Tuning a nanobody against a Bacteroides DUF4248 protein

The surface this nanobody covers centers on the last helix of a small protein and the short tail that follows it. Neighboring helices and loops add aromatic and other nonpolar side chains, and the start of the chain borders the patch. The target is a DUF4248 domain-containing protein from Bacteroides stercorirosoris, and the sequence used here may be just one domain of it.

Target sequence: MLFHPFSMKKSELALLYFPESTPAVGTNRLMRWVHSCPPLMEELEAAGYHRSQKLLMSRQVSLIIRHLGDP

Starting nanobody: QVQLQESGGGLEQAGDSLRLSCAASGLTVSDYGFGWFRQAPGKEREFVAYIARIFGLTYYTNSVKGRFTISRDNAKNTVYLQMNSLKPEDTAVYYCARKSKIGIVSSEEGYDYWGQGTQVTVSS

Backbone model:
């Protein structure tokens, strides 16, 4: 599988991790993992992350993968 | 059936280098992320290094940054841990493990298959 650490919506990344879920359910599940990992949250915030974002920048996607693993 | 087999451990002196191998069978290494963990006598198993499936994204525990490098060779279906500038504190049994789909990369619970381990001993 080809996976690109390009910008993508939170829901798009979530469906890669949880392909069986709806976008909303998947996003909530992914963000629970993200928010429960303080080192990841620190790096995301330093990279300009805001909880209201729908779109993740490529560095933010890479940080998530680095801390939680590949989808 | 999935199997991971570590090799390359041994007795080294401080400052030496050593490369560990993790040969995989029943899976294709390029399809997964992998981690190395180690367990010193009387200690709990601790995270060492992680390599993601894509773009060679890596993550290391602070004590090994700049000294250890995790890598993969898809042609040999093998994951490696290159260990440079070895210290007595690196003495441990080293385990490779396959990353599960989601989970904290530095936590044992993030991994679903484990090798048997290879002993690395570093004398001063």

All structures and binding outcomes described here come from computation, not from measurement. Residues are numbered sequentially along each chain, with no antibody numbering scheme.

The nanobody engages through two loops. CDR2 reaches the target's Phe3 to Pro5, the helix around Arg66, and the tail residues Asp70 and Pro71. CDR3 rests against the target's Tyr17, Phe18, Trp33 and Cys37 and hydrogen bonds to the backbone of His67 and Leu68. Each round applies substitutions to the working design, the best version so far, and is judged against it.

Round 1 tries K99R in CDR3, where the lysine hydrogen bonds to the backbone of the target's Leu68. Predicted binding is essentially unchanged, and Lys99 stays. The arginine only grazes Leu68, while the binder's Leu57 picks up contact with the target's Arg66, so a small loss and a small gain may cancel.

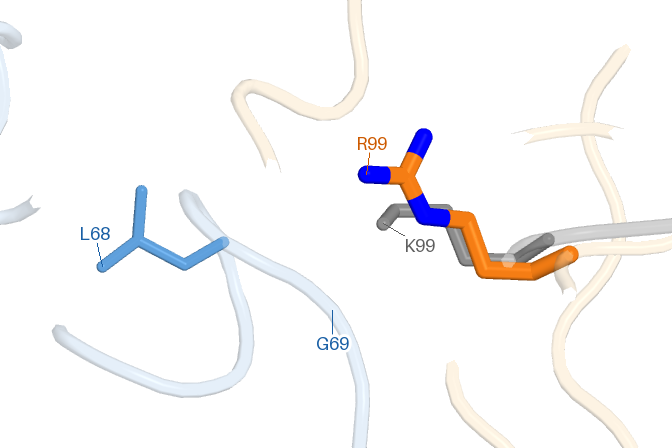
K99R beside the target's Leu68 and Gly69, with the old side chain in gray, the new one in orange and target residues in blue. Here and below, any dashes link polar atoms that lie close in one sampled model; the text counts only contacts that most of the models share.

Round 2 changes both loops with Y50R/I104L. Tyr50 hydrogen bonds to the backbone of the target's Asp70, and Ile104 leans on its Cys37. The pair reduces predicted binding and is dropped. The variant cannot be placed reliably on the target, so there are no contacts to show which substitution is responsible.

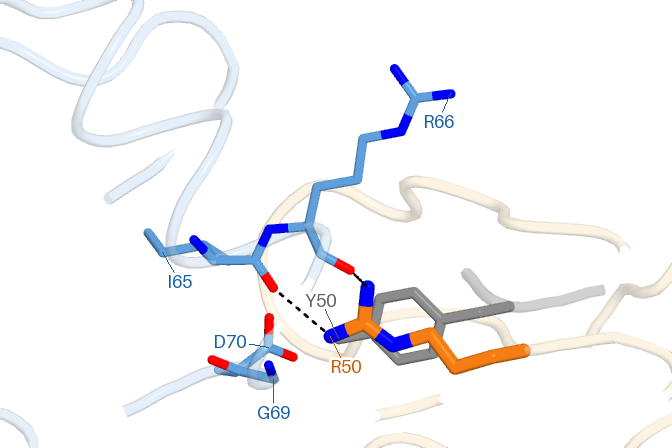
Y50R with the target's Ile65, Arg66, Gly69 and Asp70.

Round 3 tests L57Y, at a CDR2 leucine that sits against Ile65 on the target's last helix. Predicted binding improves, and Tyr57 enters the working design. The tyrosine touches both Ile65 and Arg66. Its broad ring probably covers more of the helix, where the hydrocarbon stem of an arginine offers useful packing surface.

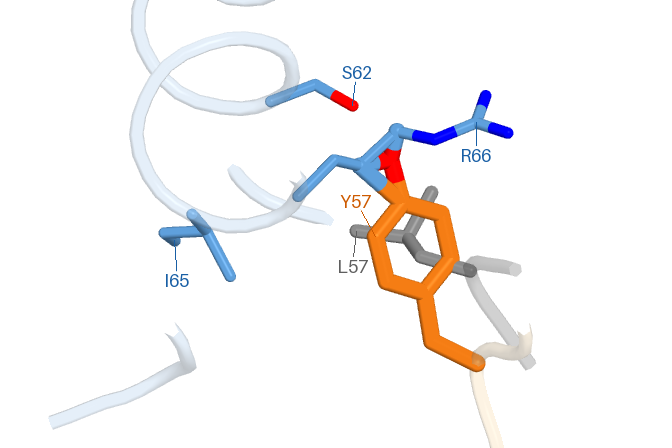
L57Y beside the target's Ser62, Ile65 and Arg66.

Round 4 combines F55G/I102P/G103I. Phe55 touches the target's Phe3, Ile102 nestles among its Tyr17, Phe18, Trp33 and Leu68, and Gly103 shares a backbone hydrogen bond with that same leucine. Predicted binding is greatly reduced, and the set is discarded without a dependable model of the complex. Proline restricts the backbone, and isoleucine needs room that glycine does not, so CDR3 may be distorted, though the three effects cannot be separated.

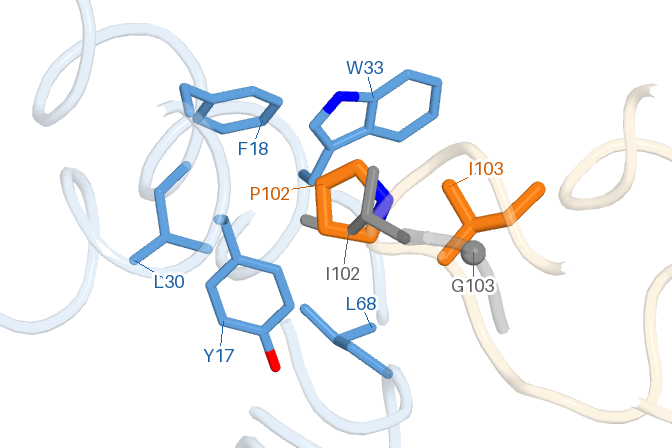
I102P and G103I with the target's Tyr17, Phe18, Leu30, Trp33 and Leu68.

Round 5 brings Y57K/I102V, altering the tyrosine on the target's Ile65 and Arg66 and the isoleucine in its aromatic cluster. The result is a large reduction in predicted binding, so neither is kept. How this variant would sit is uncertain. Lysine could be repelled by Arg66, and valine, one carbon smaller than isoleucine, could leave the cluster underfilled.

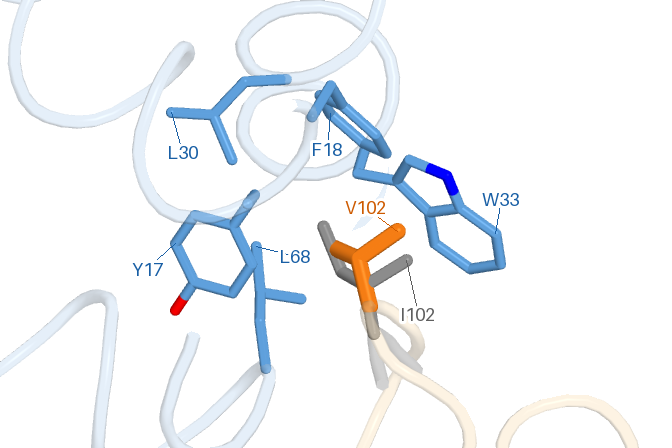
I102V among the target's Tyr17, Phe18, Leu30, Trp33 and Leu68.

Round 6 makes the single substitution R53E in CDR2. Arg53 hydrogen bonds through its backbone to the target's Asp70 and also bonds to the backbone of Pro71. Predicted binding is sharply reduced, and the arginine stays. No convincing bound arrangement emerges, but charge repulsion is a likely cause: the starting model has a salt bridge between Arg53 and Asp70, and glutamate would put two acids side by side.

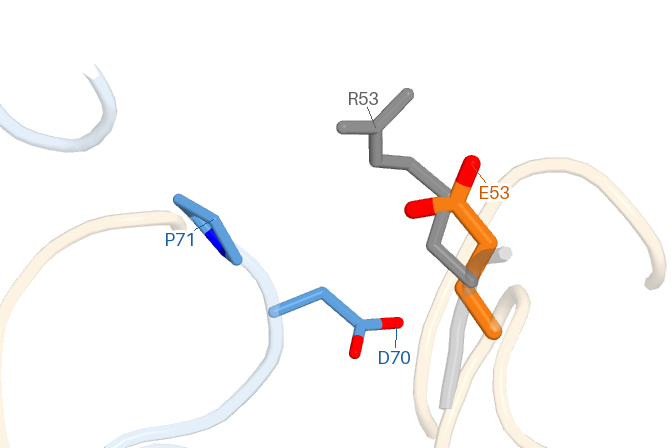
R53E next to the target's Asp70 and Pro71.

Round 7 pairs Y50R/F55L. In the working design, Tyr50 only brushes the target's Gly69 and Asp70, while Phe55 rests on its Phe3. This variant has reduced predicted binding and is set aside. Arg50 finds a hydrogen bond to the backbone of the target's Ile65, but Leu55 scarcely reaches its His4, and the binder's Tyr57 loses contact with its partner Arg66. The new bond apparently does not repay the lost packing.

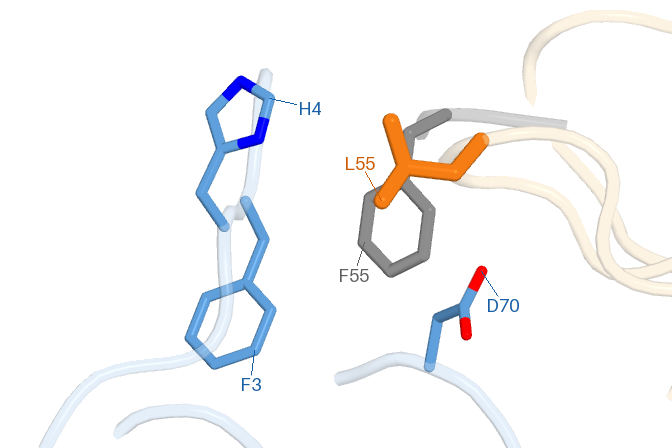
F55L near the target's Phe3, His4 and Asp70.

Round 8 changes two CDR3 neighbors with I104V/V105Y. Ile104 contacts the target's Cys37, and Val105 lies against its Arg66, His67 and Leu68, bonding backbone to backbone with His67. Predicted binding is much reduced, and both are rejected. The model gives no trustworthy placement. A tyrosine may be too bulky for such a close approach to the helix, and trimming residue 104 may cost packing as well.

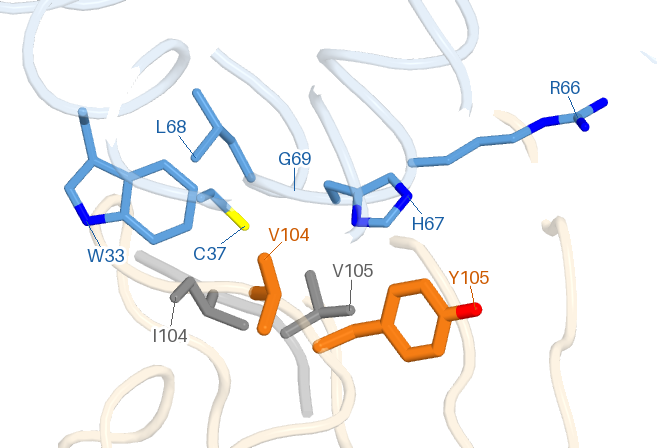
I104V and V105Y with the target's Trp33, Cys37 and Arg66 through Gly69.

Round 9 introduces R53K/F55G/K101R. Arg53 hydrogen bonds to the target's Asp70 and Pro71, Phe55 meets its Phe3, and Lys101 in CDR3 lies on its Tyr17. Together they improve predicted binding, and all three are carried forward. Lys53 keeps the charge and the hydrogen bonds while also packing against Asp70. Arg101 extends beyond Tyr17 to the target's Pro19 and Pro71, and Gly55 makes no lasting contact. Better coverage around the tail may explain the gain, though no single substitution can claim it. The Phe55 ring is dispensable here, which points suspicion in round 4 toward the CDR3 changes.

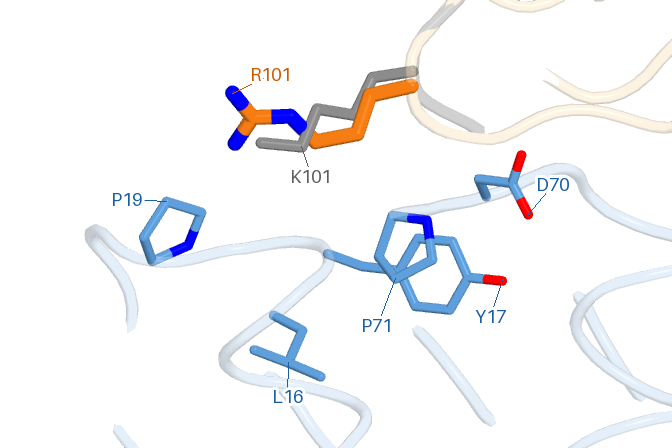
K101R with the target's Leu16, Tyr17, Pro19, Asp70 and Pro71.

Round 10 tries K53L/I102V, replacing the lysine on the target's Asp70 and Pro71 and the isoleucine against its Tyr17, Phe18, Trp33 and Leu68. Predicted binding is strongly reduced, and the working design stands. With no reliable structure, either the lost charge or the smaller hydrophobic side chain could be to blame. Val102 has now fared badly twice, but each time alongside another change.

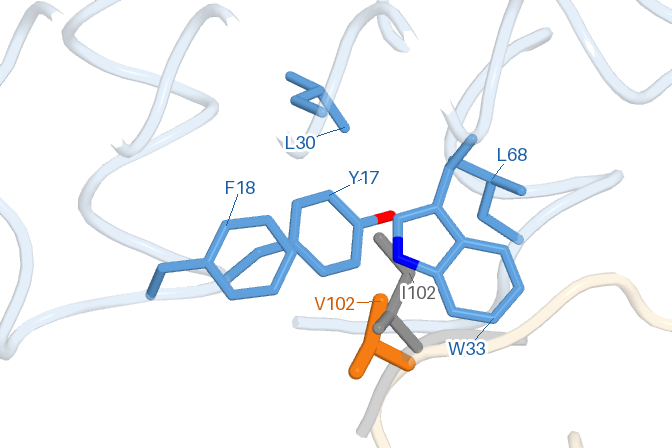
I102V and the surrounding target residues Tyr17, Phe18, Leu30, Trp33 and Leu68.

Round 11 tests I104L alone, at the isoleucine touching the target's Cys37. Predicted binding is greatly reduced, so Ile104 remains. Leucine still touches Cys37, and the contacts do not explain the loss. Since the two residues are isomers, isoleucine's branch next to the backbone may matter for fit or loop shape.

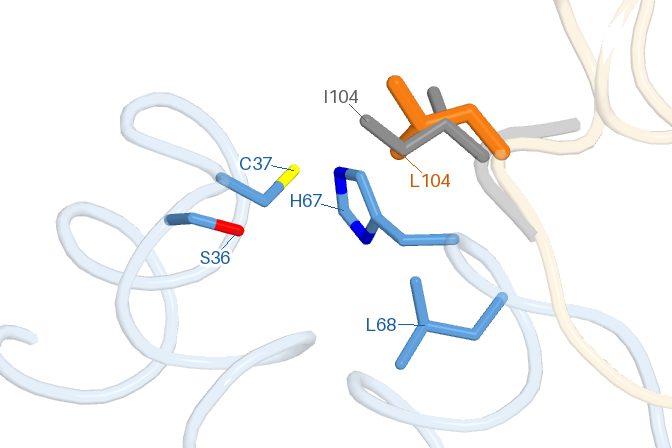
I104L beside the target's Ser36, Cys37, His67 and Leu68.

Round 12 applies Y57I/V105T. By now Tyr57 rests only on the target's Arg66, while Val105 contacts its His67 and Leu68 and keeps the backbone bond to His67. Predicted binding is improved, and both join the working design. Ile57 spans the target's Ser62, Ile65 and Arg66. Thr105 preserves valine's contacts and adds hydrogen bonds to the backbone of Arg66 and His67. Threonine plausibly suits this spot because it has valine's shape plus a hydroxyl, and the end of a helix exposes carbonyl groups.

The rest of CDR2 adjusts too. Ile54 gains the target's Pro5, Thr58 and Tyr59 engage its Arg66, and Lys53 gives up the bond to its Pro71. The improvement belongs to the two substitutions jointly.

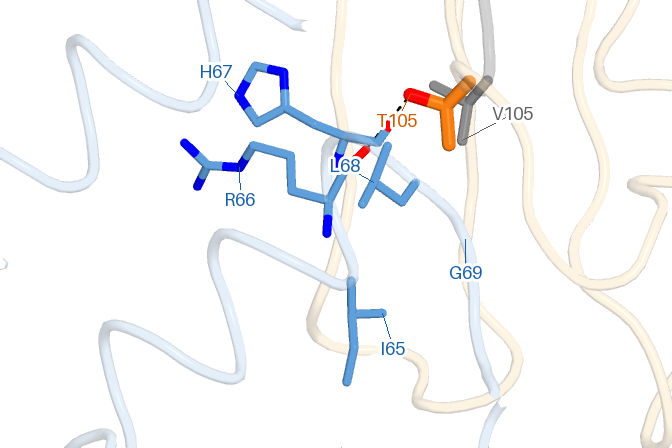
V105T alongside the target's Ile65 through Gly69.

Round 13 puts leucine at two CDR2 sites with Y50L/K53L. Tyr50 now lies against the target's Arg66, and Lys53 packs and hydrogen bonds with its Asp70. A large reduction in predicted binding rules the pair out. Leu53 retains both kinds of contact, but Leu50 hardly meets Arg66. The binder's Thr58 also loses its bond to that arginine, and Thr105 slips off the target's Leu68. Looser packing and the missing positive charge near Asp70 may both contribute.

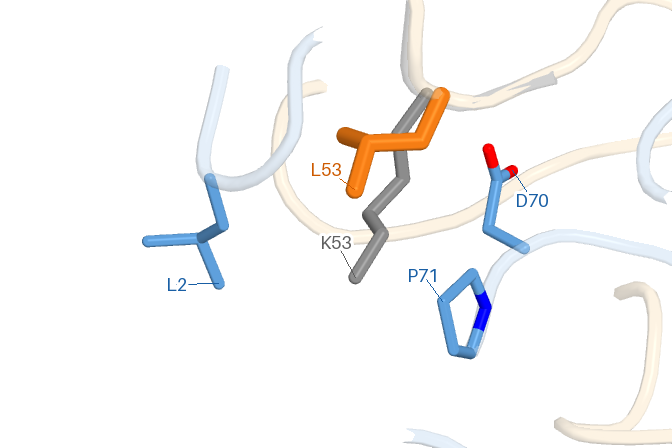
K53L near the target's Leu2, Asp70 and Pro71.

Round 14 makes I57L, at the isoleucine spanning the target's Ser62, Ile65 and Arg66. This reduces predicted binding, and Ile57 is retained. Leucine holds only Ile65. Although Lys53 regains its bond to the target's Pro71, the binder's Ile54 and Ile104 lose touch with the target's Pro5 and Trp33, respectively. Side-chain shape at 57 seems to influence how both loops settle.

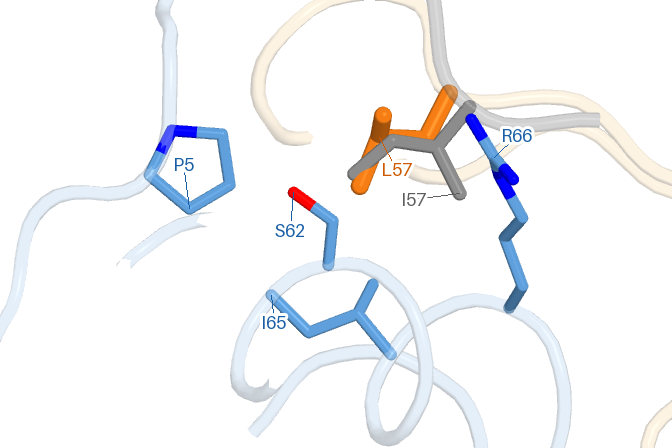
I57L with the target's Pro5, Ser62, Ile65 and Arg66.

Round 15 tries I57A at the same contact with the target's Ser62, Ile65 and Arg66. Predicted binding is severely reduced, and isoleucine again stays. Alanine has no consistent contact, Ile54 comes away from the target's Phe3 and Pro5, and Thr58 loses its bond to Arg66, even as Lys53 recovers the one to Pro71. A methyl group is probably too short to brace CDR2 against the helix.

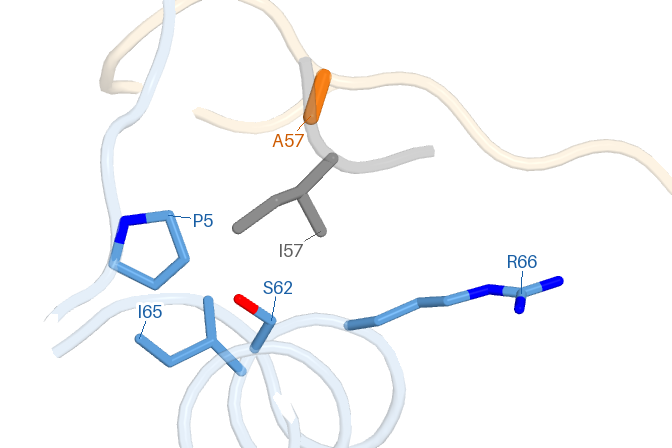
I57A with the target's Pro5, Ser62, Ile65 and Arg66.

Round 16 tests I104K, where the isoleucine now touches the target's Trp33 as well as Cys37. The substitution greatly reduces predicted binding and is dropped. No credible complex is predicted, but a long, charged side chain is likely a poor match for this nonpolar spot.

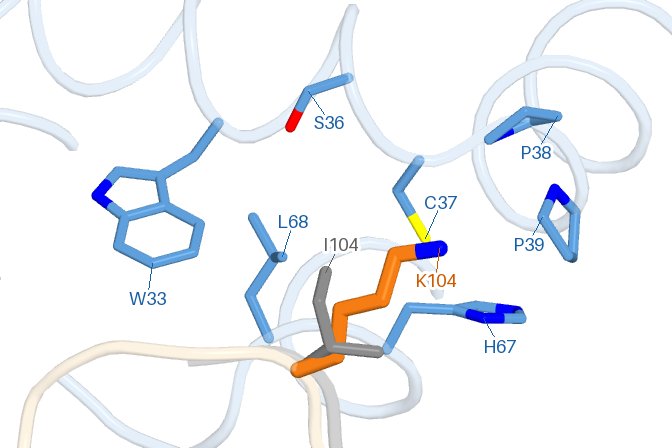
I104K, overlaid on the working design's pose, near the target's Trp33, Cys37, His67 and Leu68.

Round 17 combines K53R/G103I. Lys53 sits against the target's Asp70 and hydrogen bonds to it, and Gly103 pairs with the backbone of its Leu68. Predicted binding is heavily reduced, and neither is adopted. The binding geometry is unresolved. Arginine served at 53 in earlier working designs, so crowding or backbone strain at 103 is the likelier cause, although G103I is never tested alone.

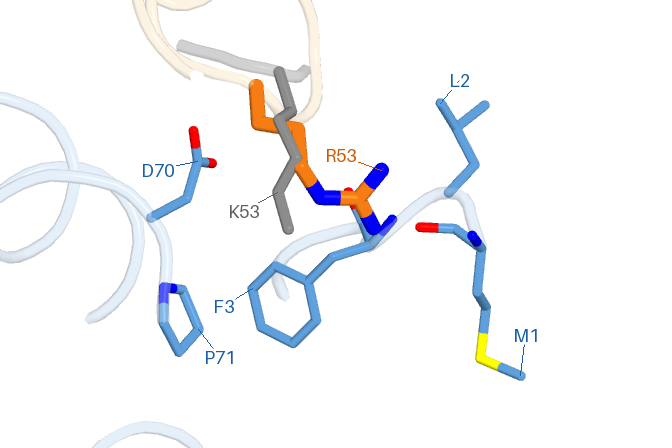
K53R, overlaid on the working design's pose, near the target's Met1, Leu2, Phe3, Asp70 and Pro71.

The best design is the one from round 12, which differs from the start by R53K/F55G/L57I/K101R/V105T. Its predicted binding is greatly improved over the starting nanobody, and its interface is modelled with confidence.

Final nanobody: QVQLQESGGGLEQAGDSLRLSCAASGLTVSDYGFGWFRQAPGKEREFVAYIAKIGGITYYTNSVKGRFTISRDNAKNTVYLQMNSLKPEDTAVYYCARKSRIGITSSEEGYDYWGQGTQVTVSS

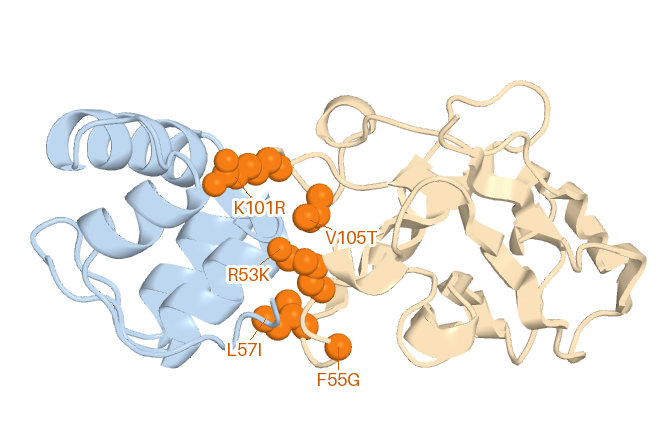
The final complex, with the target in pale blue, the nanobody in pale orange and the side chains that differ from the start as orange spheres.

The predictions favor a binder that hydrogen bonds to the backbone at the end of the target's last helix and packs closely on either side. In CDR3, that means Lys99 and Gly103 bonding to the target's Leu68, Ile102 filling its aromatic cluster, and Ile104 against its Trp33 and Cys37. A compact branched residue suits position 105, where threonine adds hydrogen bonds, and a long basic residue at 101 can reach the target's Pro19 and Pro71.

In CDR2, they favor a substantial hydrophobic side chain at 57 that covers the target's Ile65 and Arg66, with isoleucine and tyrosine each outdoing leucine. They also favor lysine or arginine at 53, beside the target's Asp70, and keeping tyrosine at 50, while position 55 can do without its ring.

The clearest things to avoid, each predicted to weaken binding on its own, are glutamate at 53, alanine or leucine in place of Ile57, and leucine or lysine at 104. Shrinking Ile102, replacing Gly103 or Tyr50, and putting a large ring at 105 also look unfavorable, though that evidence comes only from combined substitutions.